The target was a PDC sensor domain-containing protein from Bacillaceae: PYQGAKYELKVNEAIEKTSNELQAMMKKDEHERTFSMDLRVIERMKEKLTSFVQSYPFDRLNASEHEVYLNEFLHVNENVEAVWSNRIDGTFIYSNPPAGLVNAKARPWFVEATKGNVYVSSVYTSALTKRPCLTISAPIVQDGSVVGVVGIDLSV

The starting binder was a nanobody, numbered sequentially along its chain: QVQLQESGGGLVQPGGSLRLSCTASESISSLFSMGWYRQISGKERELVARIFIYSGKTDYSDSVKGRFTITRDNTKNTVYLQMNSLKRGDTAVYYCNAHRFKVTGSEDIWGQGTQVTVSS

Predicted complex (target, then binder):
């Protein structure tokens, strides 16, 4: 009865609440060929992004190097539609597609990542692609402190 | 399992040139990067040059900038290191590297190494 079921997500307590909100939103969606996002895919991409950010020295890379590394990640992952990184003050180091947002400091994916957590959003309209997406973000850590954020949008 | 076959090492006089080749047993299109490291006797293995496969962007160590050039041929799954203006300090075992990113982390794949000796 729909493309893209939700949206069914396996998450901790806070994320399960978000998953329930996602299900409610999708019931109201006129495009009931609905979002279908396998919870296993979400968990796999969380692990992949975390491993990526931890495997490379994003805390010491310059903006040109952020561009190279982020675009390599985007290219090898078909379900990733956008990739970006932020300084701790919320400004963007690099974004593909280019960011329309000047500063991310109020965004949940930024706020949660700066606390040291990998974050998974509900579905929302991407400011970058203008399409429904699900965002995952991870902290860039230097000497135990969060110094930046890497984010991706997954196709829904 | 990707395997790397190096060739092109040997003995050369100071100021001379050599070209190293490294061919992968599989398509290189899914690799993150390929490149060359060297181990000078008594020292740790160090980056010489690498090329990022998607972007084509290159990195060189400071000691070889302007003298060495890394290139690739995706149709042959091969990278090349052109080494010009060789110095005695370039004497080392040169190892081809392929760098792959996987779900659980990154992986480095190494060739067997090829000796380059710069001596008069």
């Amino acid at each position: 009865p729909y493309q893209g079921a939700k949206y069914e997500l396996k998450v901790n307590e806070a994320i399960e609440k978000t998953s329930n909100e996602l299900q409610a939103m999708m019931k109201k969606d006129e495009h009931e060929r609905t979002f279908s996002m396998d919870l296993r895919v979400i968990e796999r991409m969380k692990e992949k992004l975390t491993s990526f950010v931890q495997s490379y020295p994003f805390d010491r890379l310059n903006a040109s190097e952020h561009e190279v590394y982020l675009n390599e990640f985007l290219h090898v992952n078909e379900n990733v539609e956008a990739v970006w990184s932020n300084r701790i003050d919320g400004t963007f180091i690099y974004s593909n597609p280019p960011a329309g947002l000047v500063n991310a400091k109020a965004r949940p994916w930024f706020v949660e990542a700066t606390k040291g957590n990998v974050y998974v959003s509900s579905v929302y309209t991407s400011a970058l692609t203008k399409r429904p997406c699900l965002t995952i973000s991870a902290p860039i850590v230097q000497d135990g402190s969060v110094v930046g954020v890497v984010g991706i949008d997954l196709s829904v | 399992q990707v395997q790397l076959q190096e060739s092109g090492g040997g003995l050369v006089q100071p100021g001379g040139s050599l070209r190293l080749s490294c061919t992968a047993s599989e398509s290189i299109s899914s690799l993150f990067s390929m490149g060359w490291y060297r181990q000078i006797s008594g020292k740790e293995r160090e980056l010489v040059a690498r090329i990022f496969i998607y972007s084509g962007k290159t990195d060189y160590s400071d000691s070889v900038k302007g003298r060495f050039t890394i290139t690739r041929d995706n149709t042959k799954n091969t990278v090349y290191l052109q080494m010009n203006s060789l110095k005695r300090g370039d004497t080392a075992v040169y190892y081809c590297n392929a760098h792959r990113f996987k779900v659980t982390g990154s992986e480095d794949i190494w060739g067997q190494g090829t000796q380059v000796t710069v001596s008069s």

None of these binders was made or tested, so every structure and binding effect is a prediction.

## Mutant 1: F32N

Binder Phe32, in CDR1, rested against target Phe52, Tyr56, Tyr69 and Glu72. With F32N, the binder was predicted to be far looser than the starting design, which remained the reference. No reliable pose emerged, probably because a small polar amide could not replace a ring among aromatic neighbours.

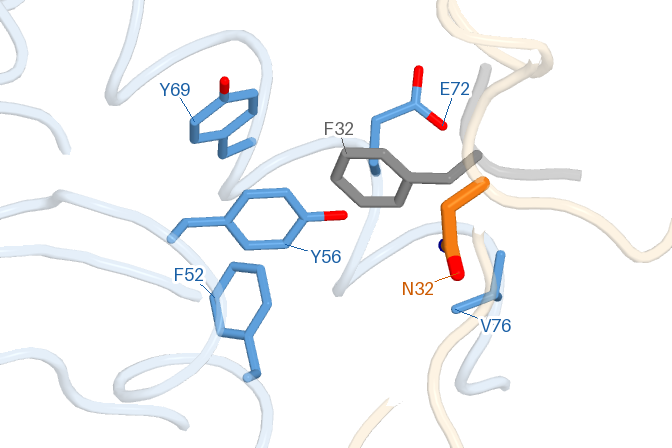
F32N is shown with the old side chain gray, the new one orange, and target Phe52, Tyr56, Tyr69, Glu72 and Val76 blue. Each close-up shows one of several predicted models, with close polar atoms joined by dashes; a bond that most other predictions lack is treated as absent in the text.

## Mutant 2: Y54L, H99W

In CDR2, Tyr54 touched target Asn71 and His75, and its backbone hydrogen-bonded to Glu72. In CDR3, His99 packed against target Tyr56 and hydrogen-bonded to it. Under Y54L and H99W, predicted affinity moved sharply downward. The binder could not be placed with confidence; lost aromatic surface at 54 or crowding at 99 may have been responsible.

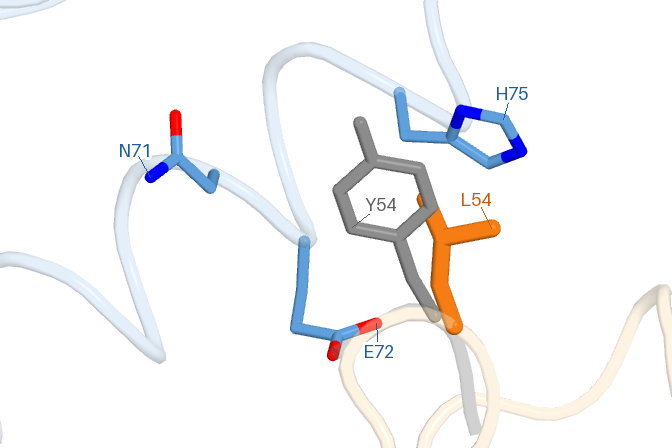
Y54L is laid onto the reference pose beside target Asn71, Glu72 and His75.

## Mutant 3: F101S, V103D, T104V

In CDR3, Phe101 lay against target Lys48, Ser51, Phe52 and Phe73, Val103 met target Arg44 and Lys48, and Thr104 grazed target Ser51. The three swaps rendered the modelled binder much less sticky, with no dependable pose. Removing the Phe101 ring was a plausible cause, though not an isolated one.

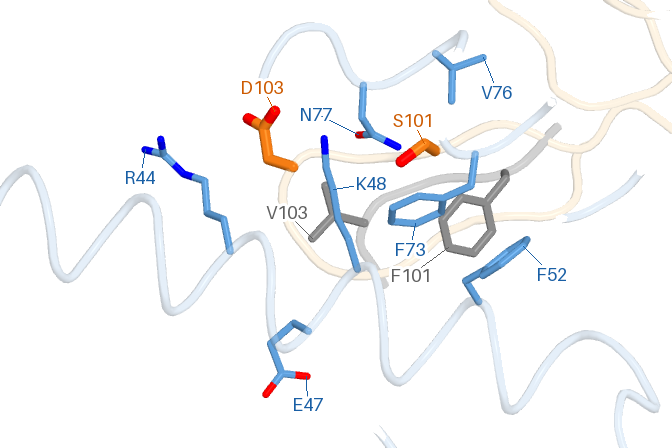
F101S and V103D are shown with target residues including Arg44, Lys48, Phe52 and Phe73.

## Mutant 4: S106L

Ser106, in CDR3, only brushed target Ser55 and Tyr56. S106L was predicted to make the binder far more potent at binding, and this mutant became the reference.

Leu106 packed against target Ser51 and Tyr56, and its backbone hydrogen-bonded to Ser51. The pose shifted: binder Phe32 reached target Val76, while target Tyr56 gained a hydrogen bond from binder Ser33 and packing from binder Arg50. Binder Tyr54, Phe101 and Val103 lost their packing against target Asn71, Ser51 and Lys48, respectively. Leucine probably covered surface that serine was too short and polar to use.

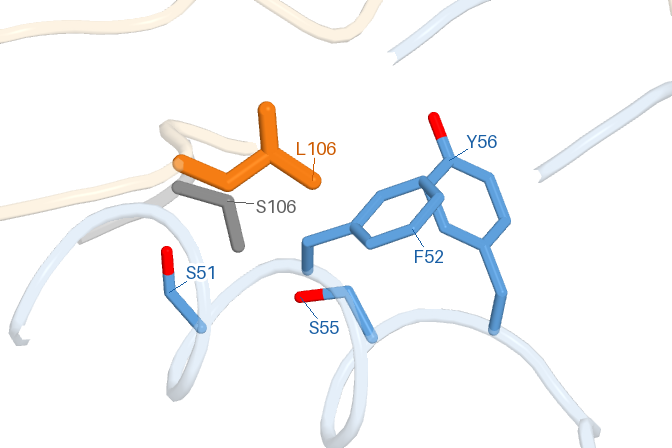
S106L is shown near target Ser51, Phe52, Ser55 and Tyr56, with the old binder laid onto the new pose.

## Mutant 5: F52R, D59N

The binder's own Phe52, in CDR2, sat against target Val68, Tyr69 and Glu72. Binder Asp59 touched and hydrogen-bonded to target Tyr69, close to the like charge of target Glu65. With F52R and D59N in place, predicted binding fell steeply, and the pose was uncertain. Putting a charge on a largely nonpolar patch may have outweighed any relief of repulsion at 59.

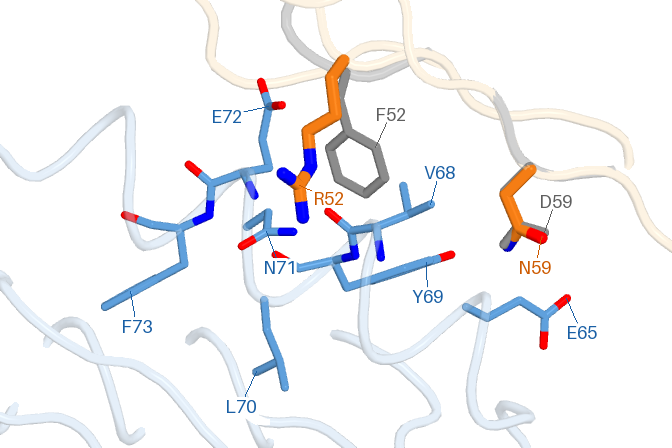
F52R and D59N are laid onto the reference pose near target residues including Glu65, Val68, Tyr69 and Glu72.

## Mutant 6: F101L, L106S

Binder Phe101 contacted target Lys48, Phe52 and Phe73, while Leu106 held target Ser51 and Tyr56. With F101L and L106S, the binder was computed to be looser than the reference.

In a shifted pose, Leu101 kept target Phe52 and Phe73 but traded Lys48 for Tyr56, which Ser106 scarcely reached. Binder Phe32 left target Tyr56, Phe73 and Val76 for Tyr69. Undoing S106L could explain the loss, so the effect of Leu101 remained unclear.

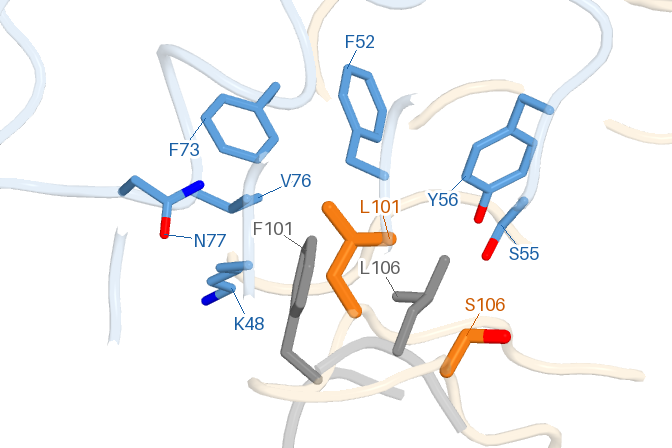
F101L and L106S are shown with target residues including Lys48, Phe52, Tyr56 and Phe73.

## Mutant 7: F32N, F52N

Binder Phe32 nestled among target Phe52, Tyr56, Glu72, Phe73 and Val76, and binder Phe52 covered target Val68, Tyr69 and Glu72. Under F32N and F52N, expected affinity dropped a long way, and no credible pose remained. F32N had already been costly alone, so this said little about position 52.

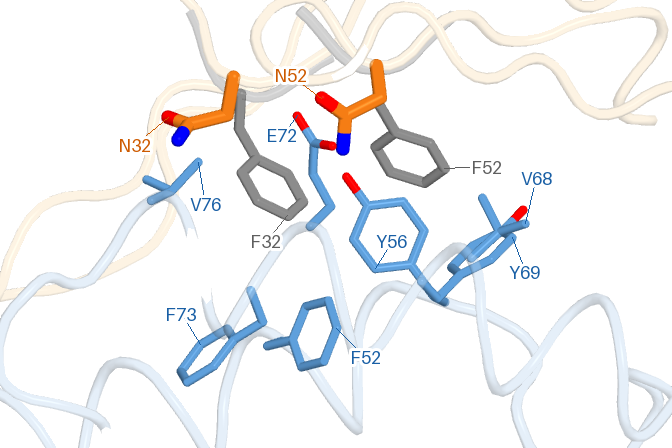
F32N and F52N are laid onto the reference pose among target residues including Phe52, Tyr56, Val68 and Tyr69.

## Mutant 8: F32Q, Y54Q, T104Y

Binder Phe32 occupied its aromatic patch, Tyr54 leaned on target His75 and Val76 with its backbone bonded to Glu72, and Thr104 skimmed target Glu47. Together the swaps left the binder far less sticky in the prediction. Its placement was unresolved, but trading rings for flexible amides probably cost packing.

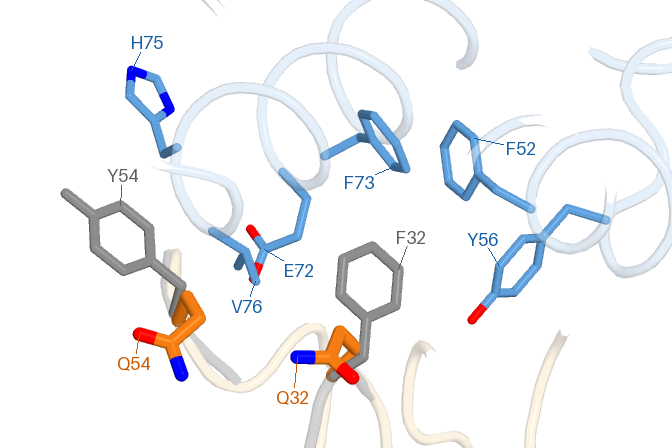
F32Q and Y54Q are laid onto the reference pose beside target Phe52, Tyr56, Glu72, Phe73, His75 and Val76.

## Mutant 9: F32W, L106T

F32W enlarged the binder ring facing target Phe52, Tyr56 and Phe73, and L106T shortened the side chain on target Ser51 and Tyr56. The pair was predicted to make binding much less potent.

Trp32 kept the old contacts and added target Tyr69, but Thr106 only grazed target Ser55 and Tyr56. Binder Ser33 and Arg50 let go of target Tyr56, although Phe101 gained it. The added contacts apparently did not make up for those lost.

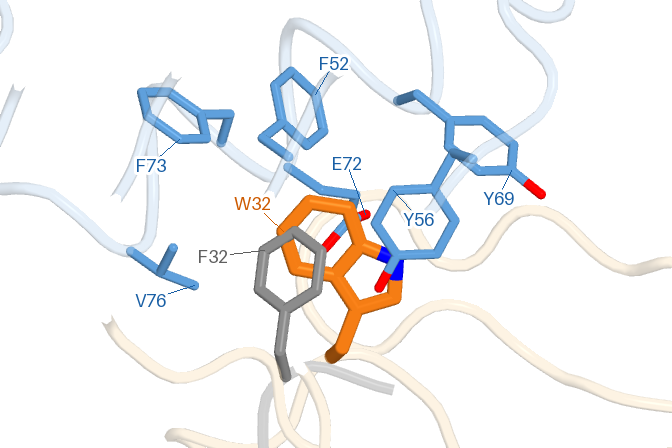
F32W is shown among target Phe52, Tyr56, Tyr69, Glu72, Phe73 and Val76.

## Mutant 10: R50K, S55T

In CDR2, Arg50 lay against target Tyr56 and hydrogen-bonded to Tyr69, while binder Ser55 bonded to target Glu72 through backbone and side chain. With R50K and S55T in place, computed binding fell heavily, leaving no trustworthy pose. Both swaps looked conservative, but lysine lacks arginine's flat guanidinium and threonine adds a methyl branch. Either could have spoiled the hydrogen-bond geometry.

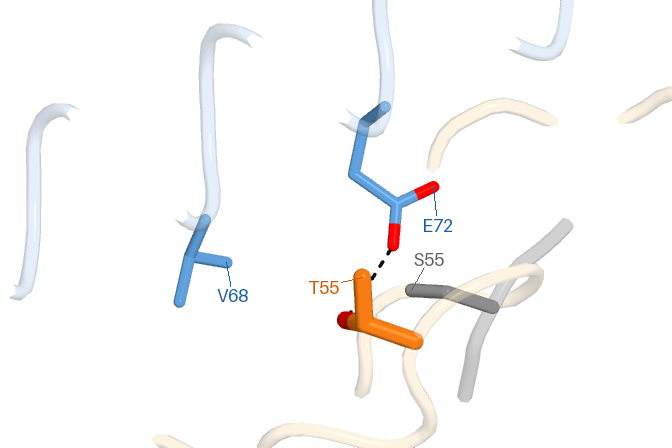
S55T is shown beside target Val68 and Glu72.

## Mutant 11: L106T

L106T alone replaced the leucine lying against target Ser51 and Tyr56. The binder was predicted to be looser than the reference.

Thr106 still packed against target Tyr56 but lost Ser51. Among other rearrangements, binder Phe32 left target Phe73 and Val76, and binder Ser33 lost its hydrogen bond. Leucine's longer nonpolar reach therefore seemed important. The loss was milder than in mutant 9, suggesting that Trp32 had carried its own cost.

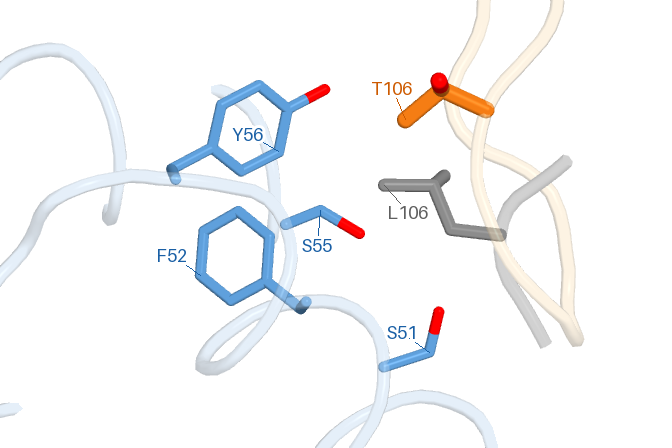
L106T is shown with target Ser51, Phe52, Ser55 and Tyr56.

## Mutant 12: F101N, V103L, G105D

Binder Phe101 pressed against target Lys48, Phe52 and Phe73. Val103 lightly touched target Arg44 and Glu47, and Gly105 brushed target Glu47 and Ser51. Under these swaps, modelled affinity moved far downward, with no settled pose. Losing the ring, or bringing an acid near target Glu47, could have been the cause.

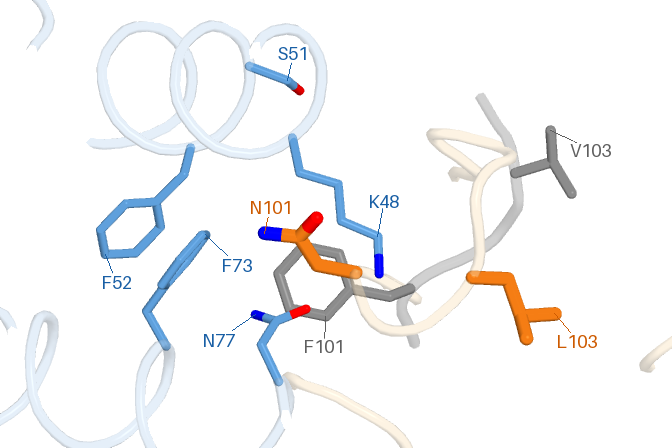
F101N and V103L are shown with target Lys48, Ser51, Phe52, Phe73 and Asn77.

## Mutant 13: S33D, D59L, H99F

Binder Ser33, in CDR1, and His99 both hydrogen-bonded to target Tyr56, while Asp59 bonded to target Tyr69 near the acidic Glu65. The three swaps rendered the modelled binder stickier, and all joined S106L in the new reference.

Asp33 kept the bond to target Tyr56 and added packing. Leu59 rested on target Tyr69, and Phe99 on target Ser55 and Tyr56, neither with a hydrogen bond. Binder Leu106 also lost its backbone bond. Better packing and less charge repulsion probably outweighed those losses, though no single swap could be credited.

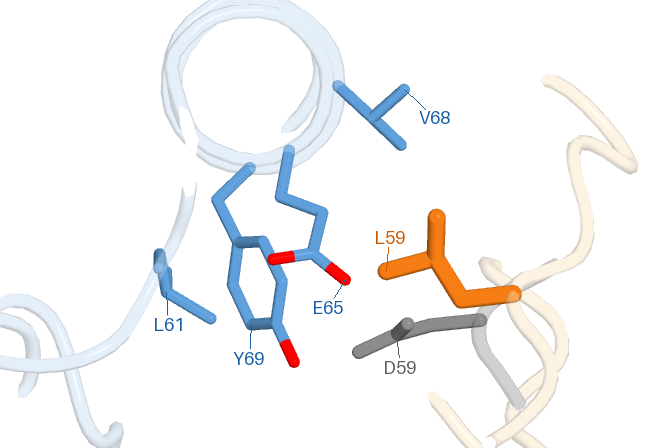
D59L is shown with target Leu61, Glu65, Val68 and Tyr69.

## Mutant 14: R50L, F99I

Binder Arg50 bridged target Tyr56 and Tyr69, and Phe99 covered target Ser55 and Tyr56. R50L and F99I were expected to leave the binder far less potent at binding. Leu50 merely packed against target Tyr69, and Ile99 hardly reached target Tyr56. Both had withdrawn from Tyr56, which likely explained the decline.

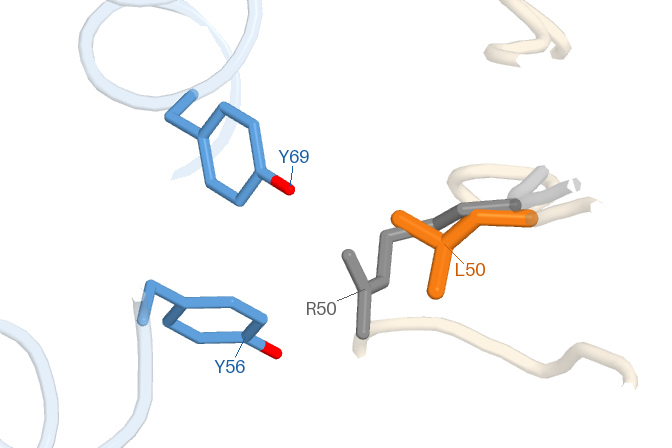
R50L is shown beside target Tyr56 and Tyr69.

## Mutant 15: F32I, L106W

Binder Phe32 still sat in the patch around target Phe52 and Phe73, and Leu106 touched target Ser51. With F32I and L106W in place, predicted binding fell sharply, and no pose was convincing. Branched isoleucine may have been a poor substitute for a flat ring, or tryptophan too bulky at 106.

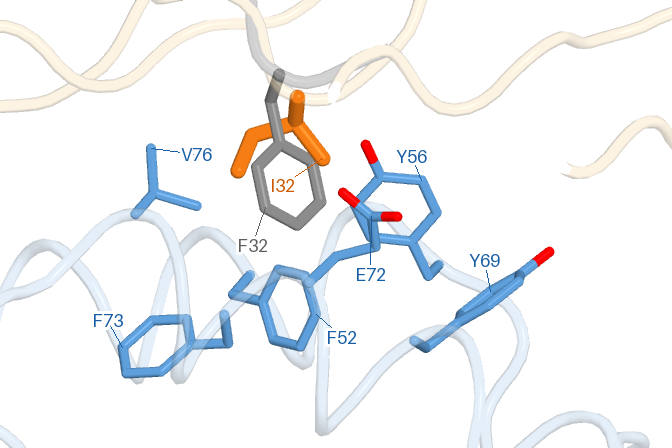
F32I is shown among target Phe52, Tyr56, Tyr69, Glu72, Phe73 and Val76.

## Mutant 16: F52M, L59T

Binder Phe52 and Leu59 shared target Tyr69, with the ring also covering target Val68 and Glu72. With F52M and L59T, the binder was computed to be far looser than the reference. It could not be positioned reliably, perhaps because flexible methionine and small, polar threonine covered that patch poorly.

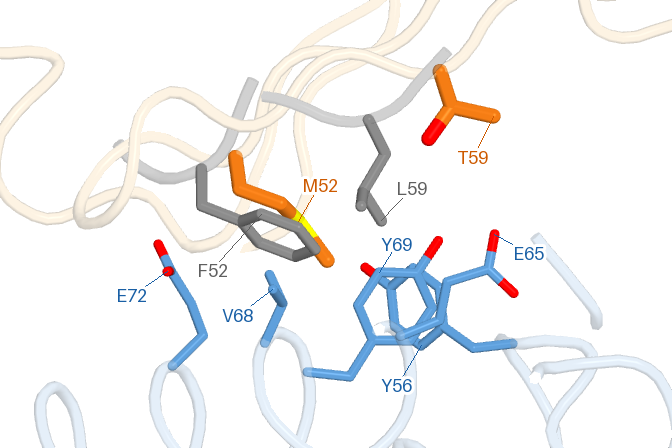
F52M and L59T are shown with target Tyr56, Glu65, Val68, Tyr69 and Glu72.

## Mutant 17: S30D, K102T

Ser30, in CDR1, had no lasting target contact, and Lys102, in CDR3, just brushed target Lys48. Under S30D and K102T, predicted affinity moved upward, and both swaps were kept.

Asp30 and Thr102 made no new contacts, although binder Leu106 regained its backbone bond to target Ser51. Removing a positive charge near target Lys48 may have helped, but contacts at the swapped positions did not explain the gain.

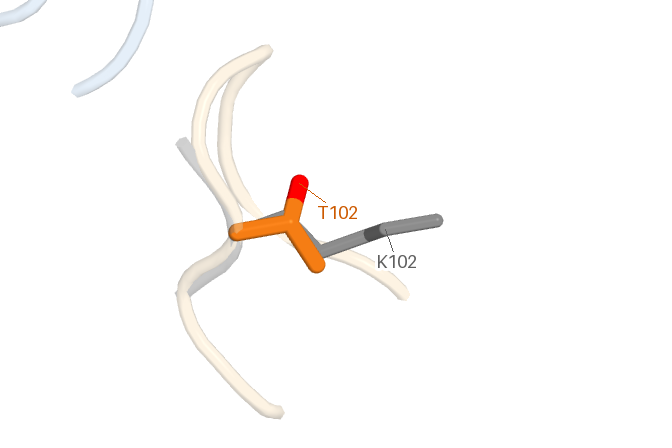
K102T is shown with no target residue close enough to be drawn.

## What the predictions favored

The best design carried S30D, S33D, D59L, H99F, K102T and S106L, and was predicted to bind far better than the start, with a confidently modelled interface.

Its sequence was: QVQLQESGGGLVQPGGSLRLSCTASESISDLFDMGWYRQISGKERELVARIFIYSGKTLYSDSVKGRFTITRDNTKNTVYLQMNSLKRGDTAVYYCNAFRFTVTGLEDIWGQGTQVTVSS

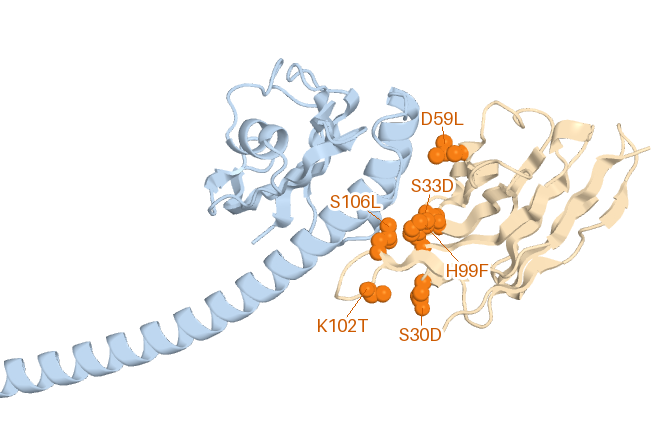
The final complex is shown with the target pale blue, the binder pale orange, and side chains that differ from the start as orange spheres.

The predictions favored a binder that covered the target's aromatic surface of Phe52, Tyr56, Tyr69 and Phe73. The firmest evidence, from single swaps, supported phenylalanine at binder position 32 and leucine at 106. Combined swaps pointed to rings at binder positions 52, 54 and 99, a large nonpolar residue at 101, and leucine at 59. Around this core, binder Asp33, Arg50 and Ser55 supplied hydrogen bonds to target Tyr56, Tyr69 and Glu72, respectively.

The predictions disfavored polar replacements for the core rings and short polar side chains at 106. More tentatively, they argued against tryptophan or isoleucine at 32, even conservative changes to binder Arg50 and Ser55 together, and like charges near target Glu65 or Lys48.